# Shaping a nanobody against the methyltransferase RlmB

How does a binder cover a surface where oily side chains lie close to charged ones? Burying hydrocarbon is generally favorable, but stripping water from a charge is costly. This site on the 23S rRNA methyltransferase RlmB poses that problem, mixing leucines and aromatic rings with lysines and arginine.

Target sequence: MQDGVLCYNRGMKTNDIVYGVHAVTEALLANTGNKLYLQEDLRGKNLEKVKELATEKKVSISWTSKKSLSEMTEGAVHQGFVLRVSEFAYSELDHILAKTRQEENPLLLILDGLTDPHNLGSILRTADATNVSGVIIPKHRAVGVTPVVAKTATGAIEHVPIARVTNLSQTLDKLKDEGFWTFGTDMNGTPCHKWNTKGKSPSSSEMKEKASLATSKNRLMR

Starting nanobody: QVQLQESGGGLVQAGGSLRLSCAASGSTFEIIVMGWYRQAPGKLRELVAAINIDGDTFYADSVKGRFTISRDNAKNTVYLQMNSLKAEDTAVYYCNAMTFEGLRRYQYWGQGTQVTVSS

Predicted starting complex, target first:
């Protein structure tokens, strides 16, 4: 029962910290914040704005000395604002790829532009139920694995490796180089004929959620 | 339920050519990948060539430069042009098609067509 390391190893833990009023505000808006640390003697409009946003996003607040904040940030200029982002242990992409090399019929799910934590949680639950080998999400401009996502996924995050990547196009090219078929789908995983939709004017502000599937080209005998 | 019908196999001399065809019927979902596997007696079935709905291809190293896969999406038909055939190419060739319903992958197999390359 106490052999949790082998039984529950889901990859490396991440201990991301963002600091400074701008980065903290953006991370809170992106729903990636887990715990907000504020300097004890902090005052001003930025404090009130960040406090209000953290409360709205249900991020707990800890009031902390300037010295402790400087230790957390290894001496960086934090402006009295430090936010710990997600404690979920994301997998490295290379670890997911190594896992797929051991599988006869690996399937990867790549999500683009997904911002709703309930949608991500539901997709993860389905991915677990269908034995998806791993899920790849962008590091920025997308929802990460938050407490809401974990609750909605109902244990799937313990079974399905999830990686964050900075560049989806480069990741898709890497998957092709690793011997994967890639193709576009809707967010329910239904294949579509083309990865890209027909172009919209540059003046359009509409963002659309997209997905891709990747499966190995070189399959072992079944 | 998808059904696959292969044709074009037969006996050919080494250095010769054959063209295999496989037509799919009965699919309610787009066929994402179509391809050819082969199995010689006493050996495991191996992937020979495949092509996805967007025209991206895969070839086993043993057939690169000699075989060409192509696909007619309107007819749900895949073709394998086999040139410069060798005795080692002798096998039963099976058509394969892959579809998805959601995240569930389905694969379908033909009955196979014999290719025999005489020395």

All structures and binding changes here are computed, and none comes from a laboratory measurement. Residues are numbered sequentially along each chain, without an antibody numbering scheme.

At the start, the binder's CDR1 and CDR2 loops cover target W181 and F183, while CDR3 reaches target L107, L109 and L213. Each trial mutates the working design, meaning the best so far, and is compared with it.

## 1. I53->L, D56->E and L103->I

With these mutations, the binder may well bind the target just as before, according to the prediction. Binder position 53 has no steady contact either way. E56 gives up a salt bridge to target K217 and hydrogen-bonds to target W181. I103 keeps target L109, T126 and L213 but loses A127 and T130. These conservative changes seem tolerated together, but are not carried forward.

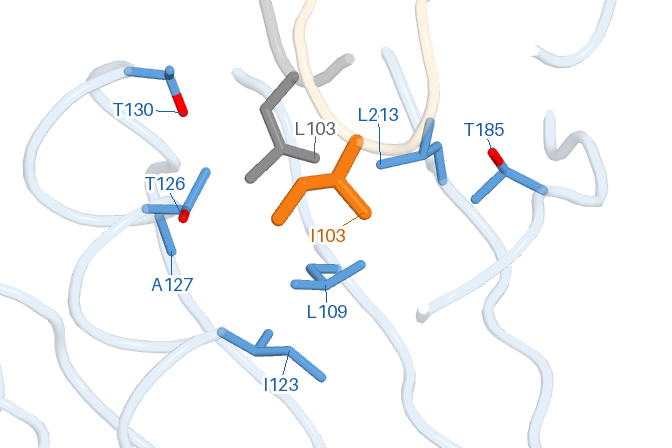
Binder L103->I, with the old side chain gray, the new one orange, and target residues including L109, T126 and L213 blue. Throughout, dashed lines are the polar contacts of just the one model drawn; some don't hold up in repeat predictions, and the text doesn't count them.

## 2. M98->A

As a result of M98->A, predicted affinity falls. Methionine rests against target T215, whereas alanine makes no steady contact, and binder F100 also loses target L107. The longer side chain probably fills space and supports nearby packing, so M98 stays.

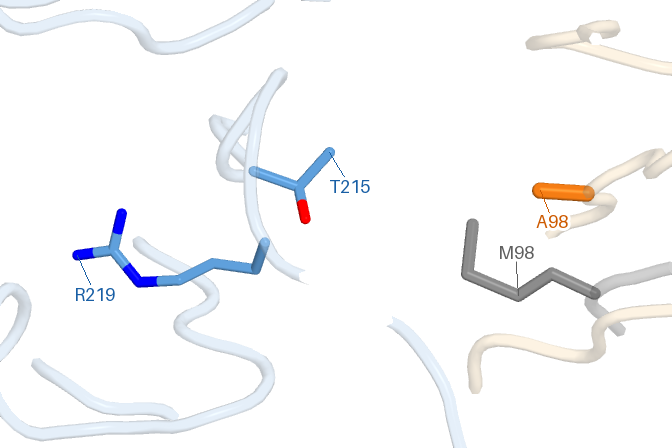
Binder M98->A beside target T215 and R219.

## 3. L103->V

L103->V leaves modelled binding about unchanged. The shorter valine retains target L109 and T126 but loses A127, T130 and L213. The binder shifts, and its Y37 gains a hydrogen bond to the backbone of target M221, which may compensate. The working design keeps leucine.

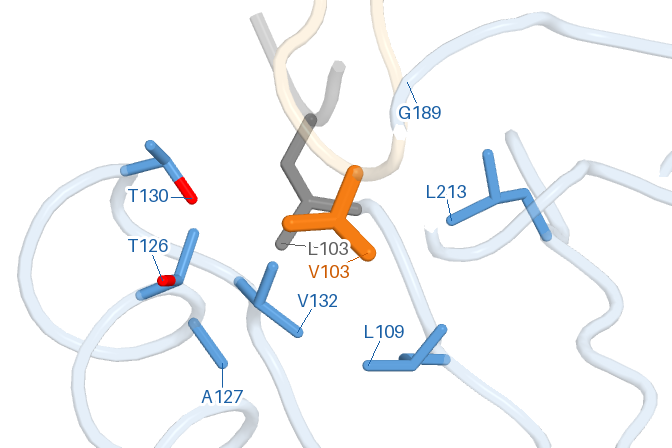
Binder L103->V among target L109, T126, A127, T130 and L213.

## 4. N52->L, D56->F and T57->M

This variant is predicted to be affinity-lowering and is dropped. Binder positions 52 and 56 still lie against target W181, but the salt bridge to target K217 disappears, as do the faint contacts of position 57. Trial 1 loses that bridge without penalty, so the cost may instead come from making three polar positions oily. No single mutation can be blamed.

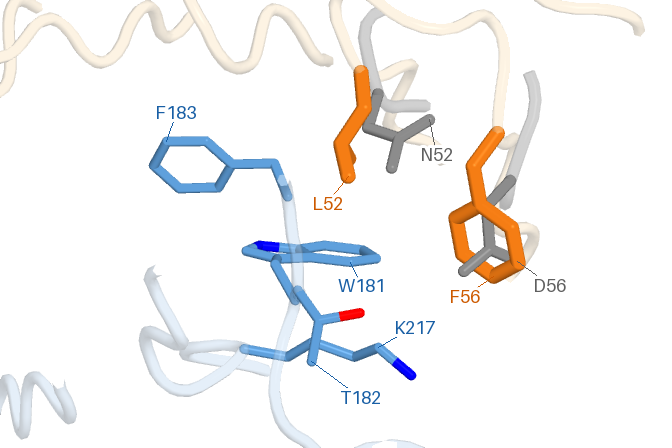
Binder N52->L and D56->F near target W181, F183 and K217.

## 5. F100->Y

F100->Y in the binder is expected to lower affinity. The ring keeps target L107 and L213 but exchanges F183 for P191, and new binder contacts with target T190 do not make up the difference. Tyrosine adds only a hydroxyl, which plausibly sits poorly among these nonpolar neighbors. Phenylalanine stays.

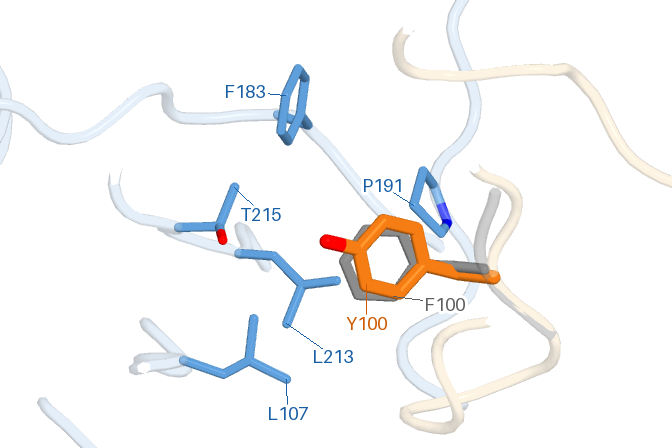
Binder F100->Y with target L107, F183, P191 and L213.

## 6. I32->W, V33->W and F58->E

Computed affinity for this variant drops far below that of the working design. The original residues touch target F183, W181, K217 and N218, but the variant cannot be placed reliably, so its contacts are unknown. Two tryptophans may crowd the target's rings, although the glutamate could also contribute. None is kept.

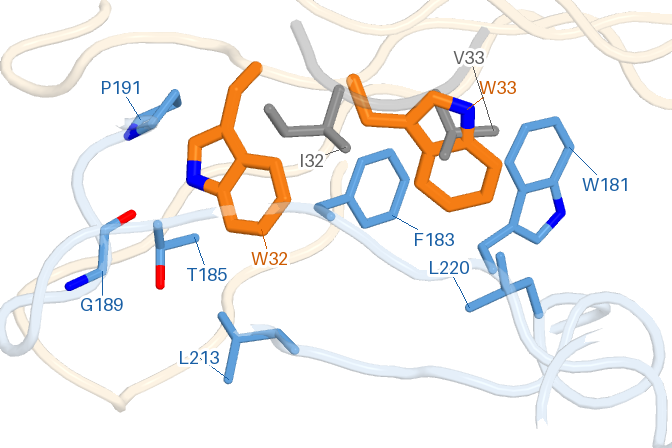
Binder I32->W and V33->W with target W181, F183 and P191.

## 7. I32->V, F58->N and M98->L

With these mutations, the binder is predicted to bind more avidly. V32 keeps target F183 and adds P191. N58 still lies against target W181 and K217 but no longer against N218, and L98 only grazes target T215.

Elsewhere, binder F29 and G102 engage target T190, and binder E30 hydrogen-bonds to the backbone of target H193. The gain may reflect loops settling differently, and cannot be assigned to one mutation. All three enter the working design.

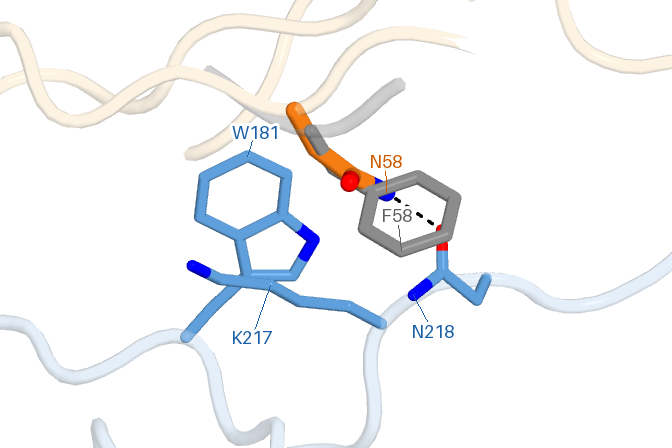
Binder F58->N beside target W181, K217 and N218.

## 8. T57->I, F100->L and L103->N

As a result of these mutations, much predicted affinity is lost, and no reliable bound arrangement emerges. Binder T57 is marginal beforehand, whereas F100 and L103 together cover target L107, L109, V132, F183 and L213, among others. Removing a ring and putting an amide into this oily patch is the likely cause, though the effects are not separated. The set is discarded.

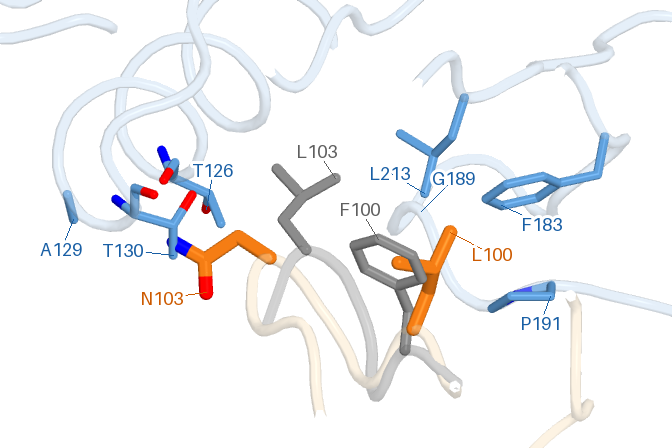
Binder L103->N and F100->L, laid onto the working design's pose, near target T126, T130, F183 and L213.

## 9. L98->Y

L98->Y weakens modelled binding. Leucine's light touch on target T215 gives way to equally faint contacts with target N105 and R219, while binder F29 and E30 lose target T190 and H193. The bulky ring may disturb the fit without packing well itself. Leucine stays.

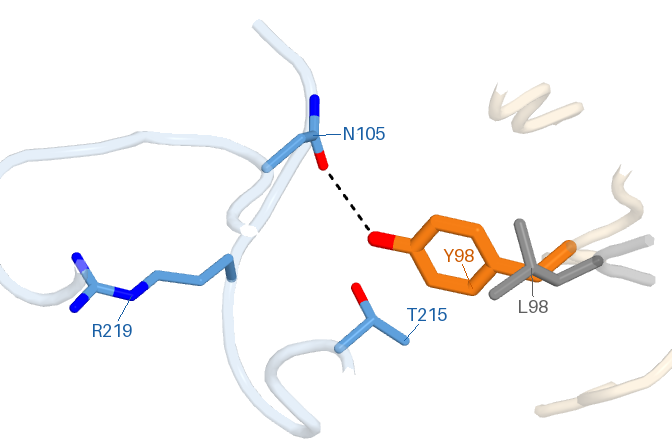
Binder L98->Y near target N105, T215 and R219.

## 10. F100->K

F100->K is predicted to be strongly affinity-lowering. Phenylalanine contacts target L107, F183, P191 and L213, while the lysine variant finds no dependable placement. Burying a charge there is probably too costly. Together with trial 5, this argues for a nonpolar ring, and F100 is retained.

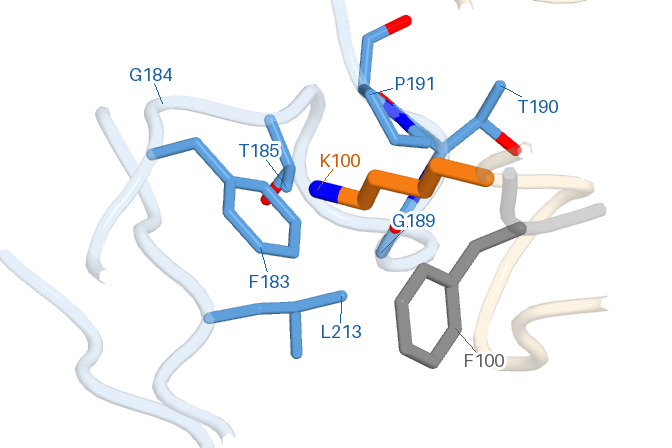
Binder F100->K, laid onto the working design's pose, near target F183, P191 and L213.

## 11. I51->T, E101->K and L103->K

These mutations are expected to lower affinity sharply, and they leave the binder's position uncertain. Beforehand, binder I51 and E101 merely brush target W181 and T190, respectively, while L103 nestles among target L109, A127, V132 and L213. A charge at 103 is therefore the main suspect, though it is not tested alone. The working design stands.

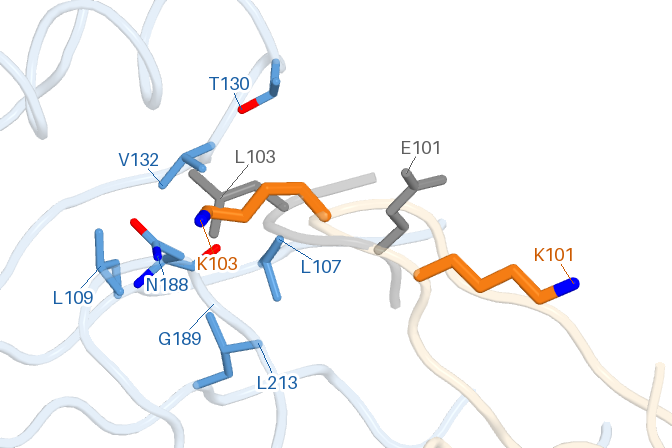
Binder L103->K and E101->K with target L109, T130, V132 and L213.

## 12. Q107->D

With Q107->D, computed affinity increases relative to the working design. Glutamine hardly reaches target M221, whereas aspartate forms a salt bridge with target R219. Binder V33 also gains target F183, although binder F29, E30 and D56 lose contacts. The new charge pair plausibly outweighs those losses, and D107 is carried forward.

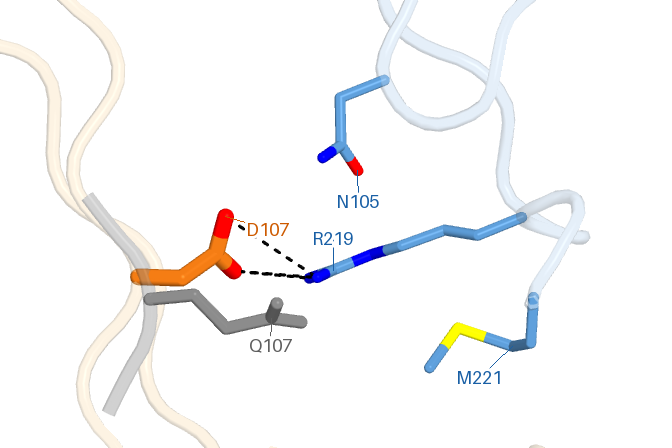
Binder Q107->D beside target N105, R219 and M221.

## 13. D54->E

With D54->E, the binder is predicted to bind much as before. Aspartate touches target K200 and hydrogen-bonds to its backbone, while glutamate has no steady partner. That contact may be dispensable, or offset by new ones with target T190, P191 and H193. D54 stays.

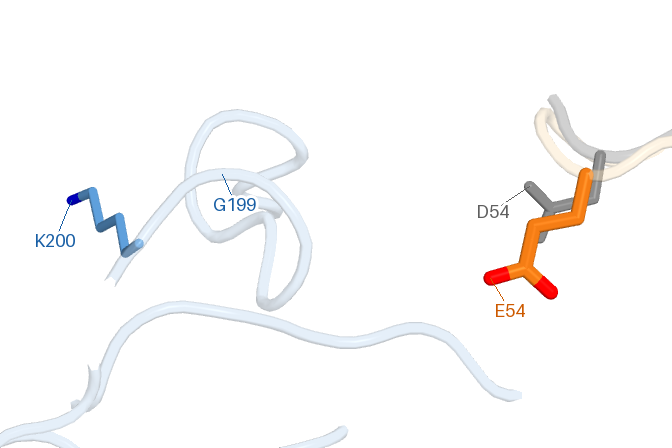
Binder D54->E near target G199 and K200.

## 14. D56->I

As a result of D56->I, modelled affinity declines. Isoleucine makes fuller contact with target W181 than aspartate now does, so local packing does not explain the result. Elsewhere, binder Y37 and N96 lose hydrogen bonds to target R219. Read alongside trials 1 and 4, this suggests that an acidic side chain suits position 56 better than an oily one. Aspartate remains.

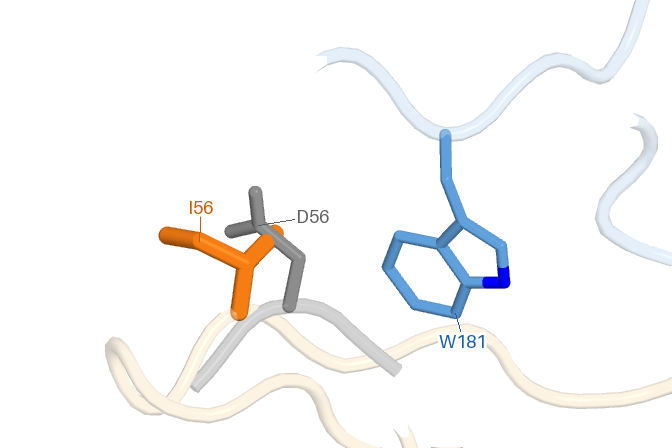
Binder D56->I beside target W181.

## 15. R105->Q

R105->Q strengthens predicted binding. The binder's arginine hydrogen-bonds to target N105 and T215, but holds its positive charge close to target R219. Neutral glutamine bonds to the target's N105 backbone, T215 and R219 itself. Replacing repulsion with a hydrogen bond probably explains the gain, and binder N96 and L98 now also press against R219. Q105 joins the working design.

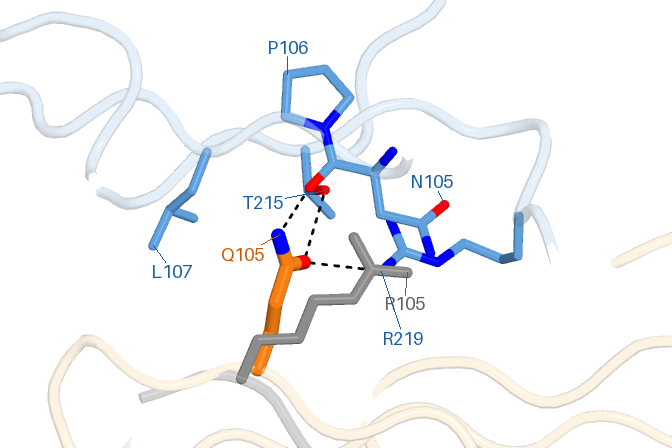
Binder R105->Q among target N105, T215 and R219.

## 16. L98->E

L98->E is predicted to be severely affinity-lowering. Leucine lies against target R219, whereas glutamate forms a salt bridge with it and hydrogen-bonds to target T215. These attractive contacts do not explain the loss. Dehydrating a carboxylate may cost more than they repay, and binder N96, D107 and F100 all lose some packing. The mutation is rejected.

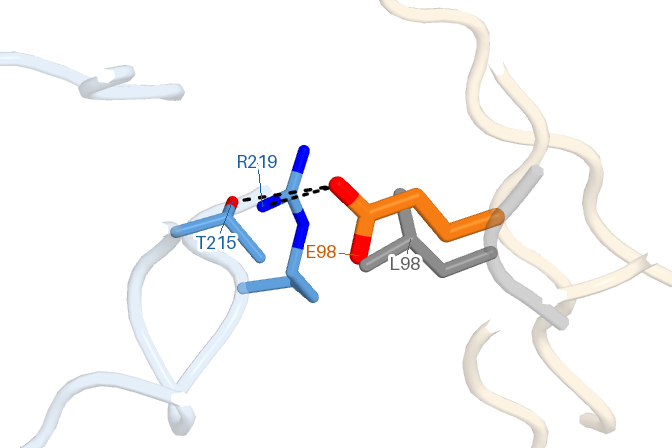
Binder L98->E beside target T215 and R219.

## The resulting design

The best design comes from trial 15 and carries I32->V, F58->N, M98->L, R105->Q and Q107->D. Its predicted binding is far better than that of the start, and its interface is modelled with confidence.

Final sequence: QVQLQESGGGLVQAGGSLRLSCAASGSTFEIVVMGWYRQAPGKLRELVAAINIDGDTNYADSVKGRFTISRDNAKNTVYLQMNSLKAEDTAVYYCNALTFEGLRQYDYWGQGTQVTVSS

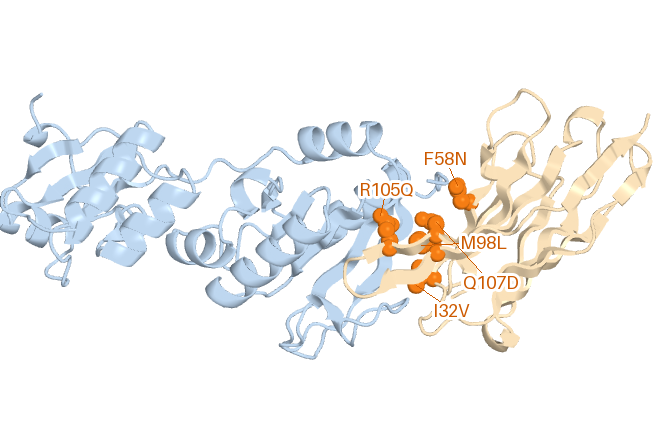
The final complex, with the target pale blue, the binder pale orange, and side chains that differ from the start as orange spheres.

## What this target wants from a binder

The predictions favor a nonpolar core in CDR3. Binder F100 sits against target L107, F183 and L213, and is preferred to tyrosine or lysine. Binder L103 meets target L109, T126 and V132, with isoleucine or valine tolerated. At binder position 98, leucine or methionine fares better than a tiny, aromatic or acidic side chain.

Around target W181 and F183, the favored design uses modest side chains: binder V32, V33, N52 and N58, with an acidic residue at 56. Near target R219, the predictions favor aspartate at binder 107 and neutral, hydrogen-bonding glutamine at 105.

They argue against charges in the oily core, a positive charge beside target R219, an oily residue at binder 56 and, less certainly, bulky rings at binder 32 and 33. Even a salt bridge depends on its setting: pairing with target R219 improves predicted binding from binder position 107, yet accompanies a large loss from position 98.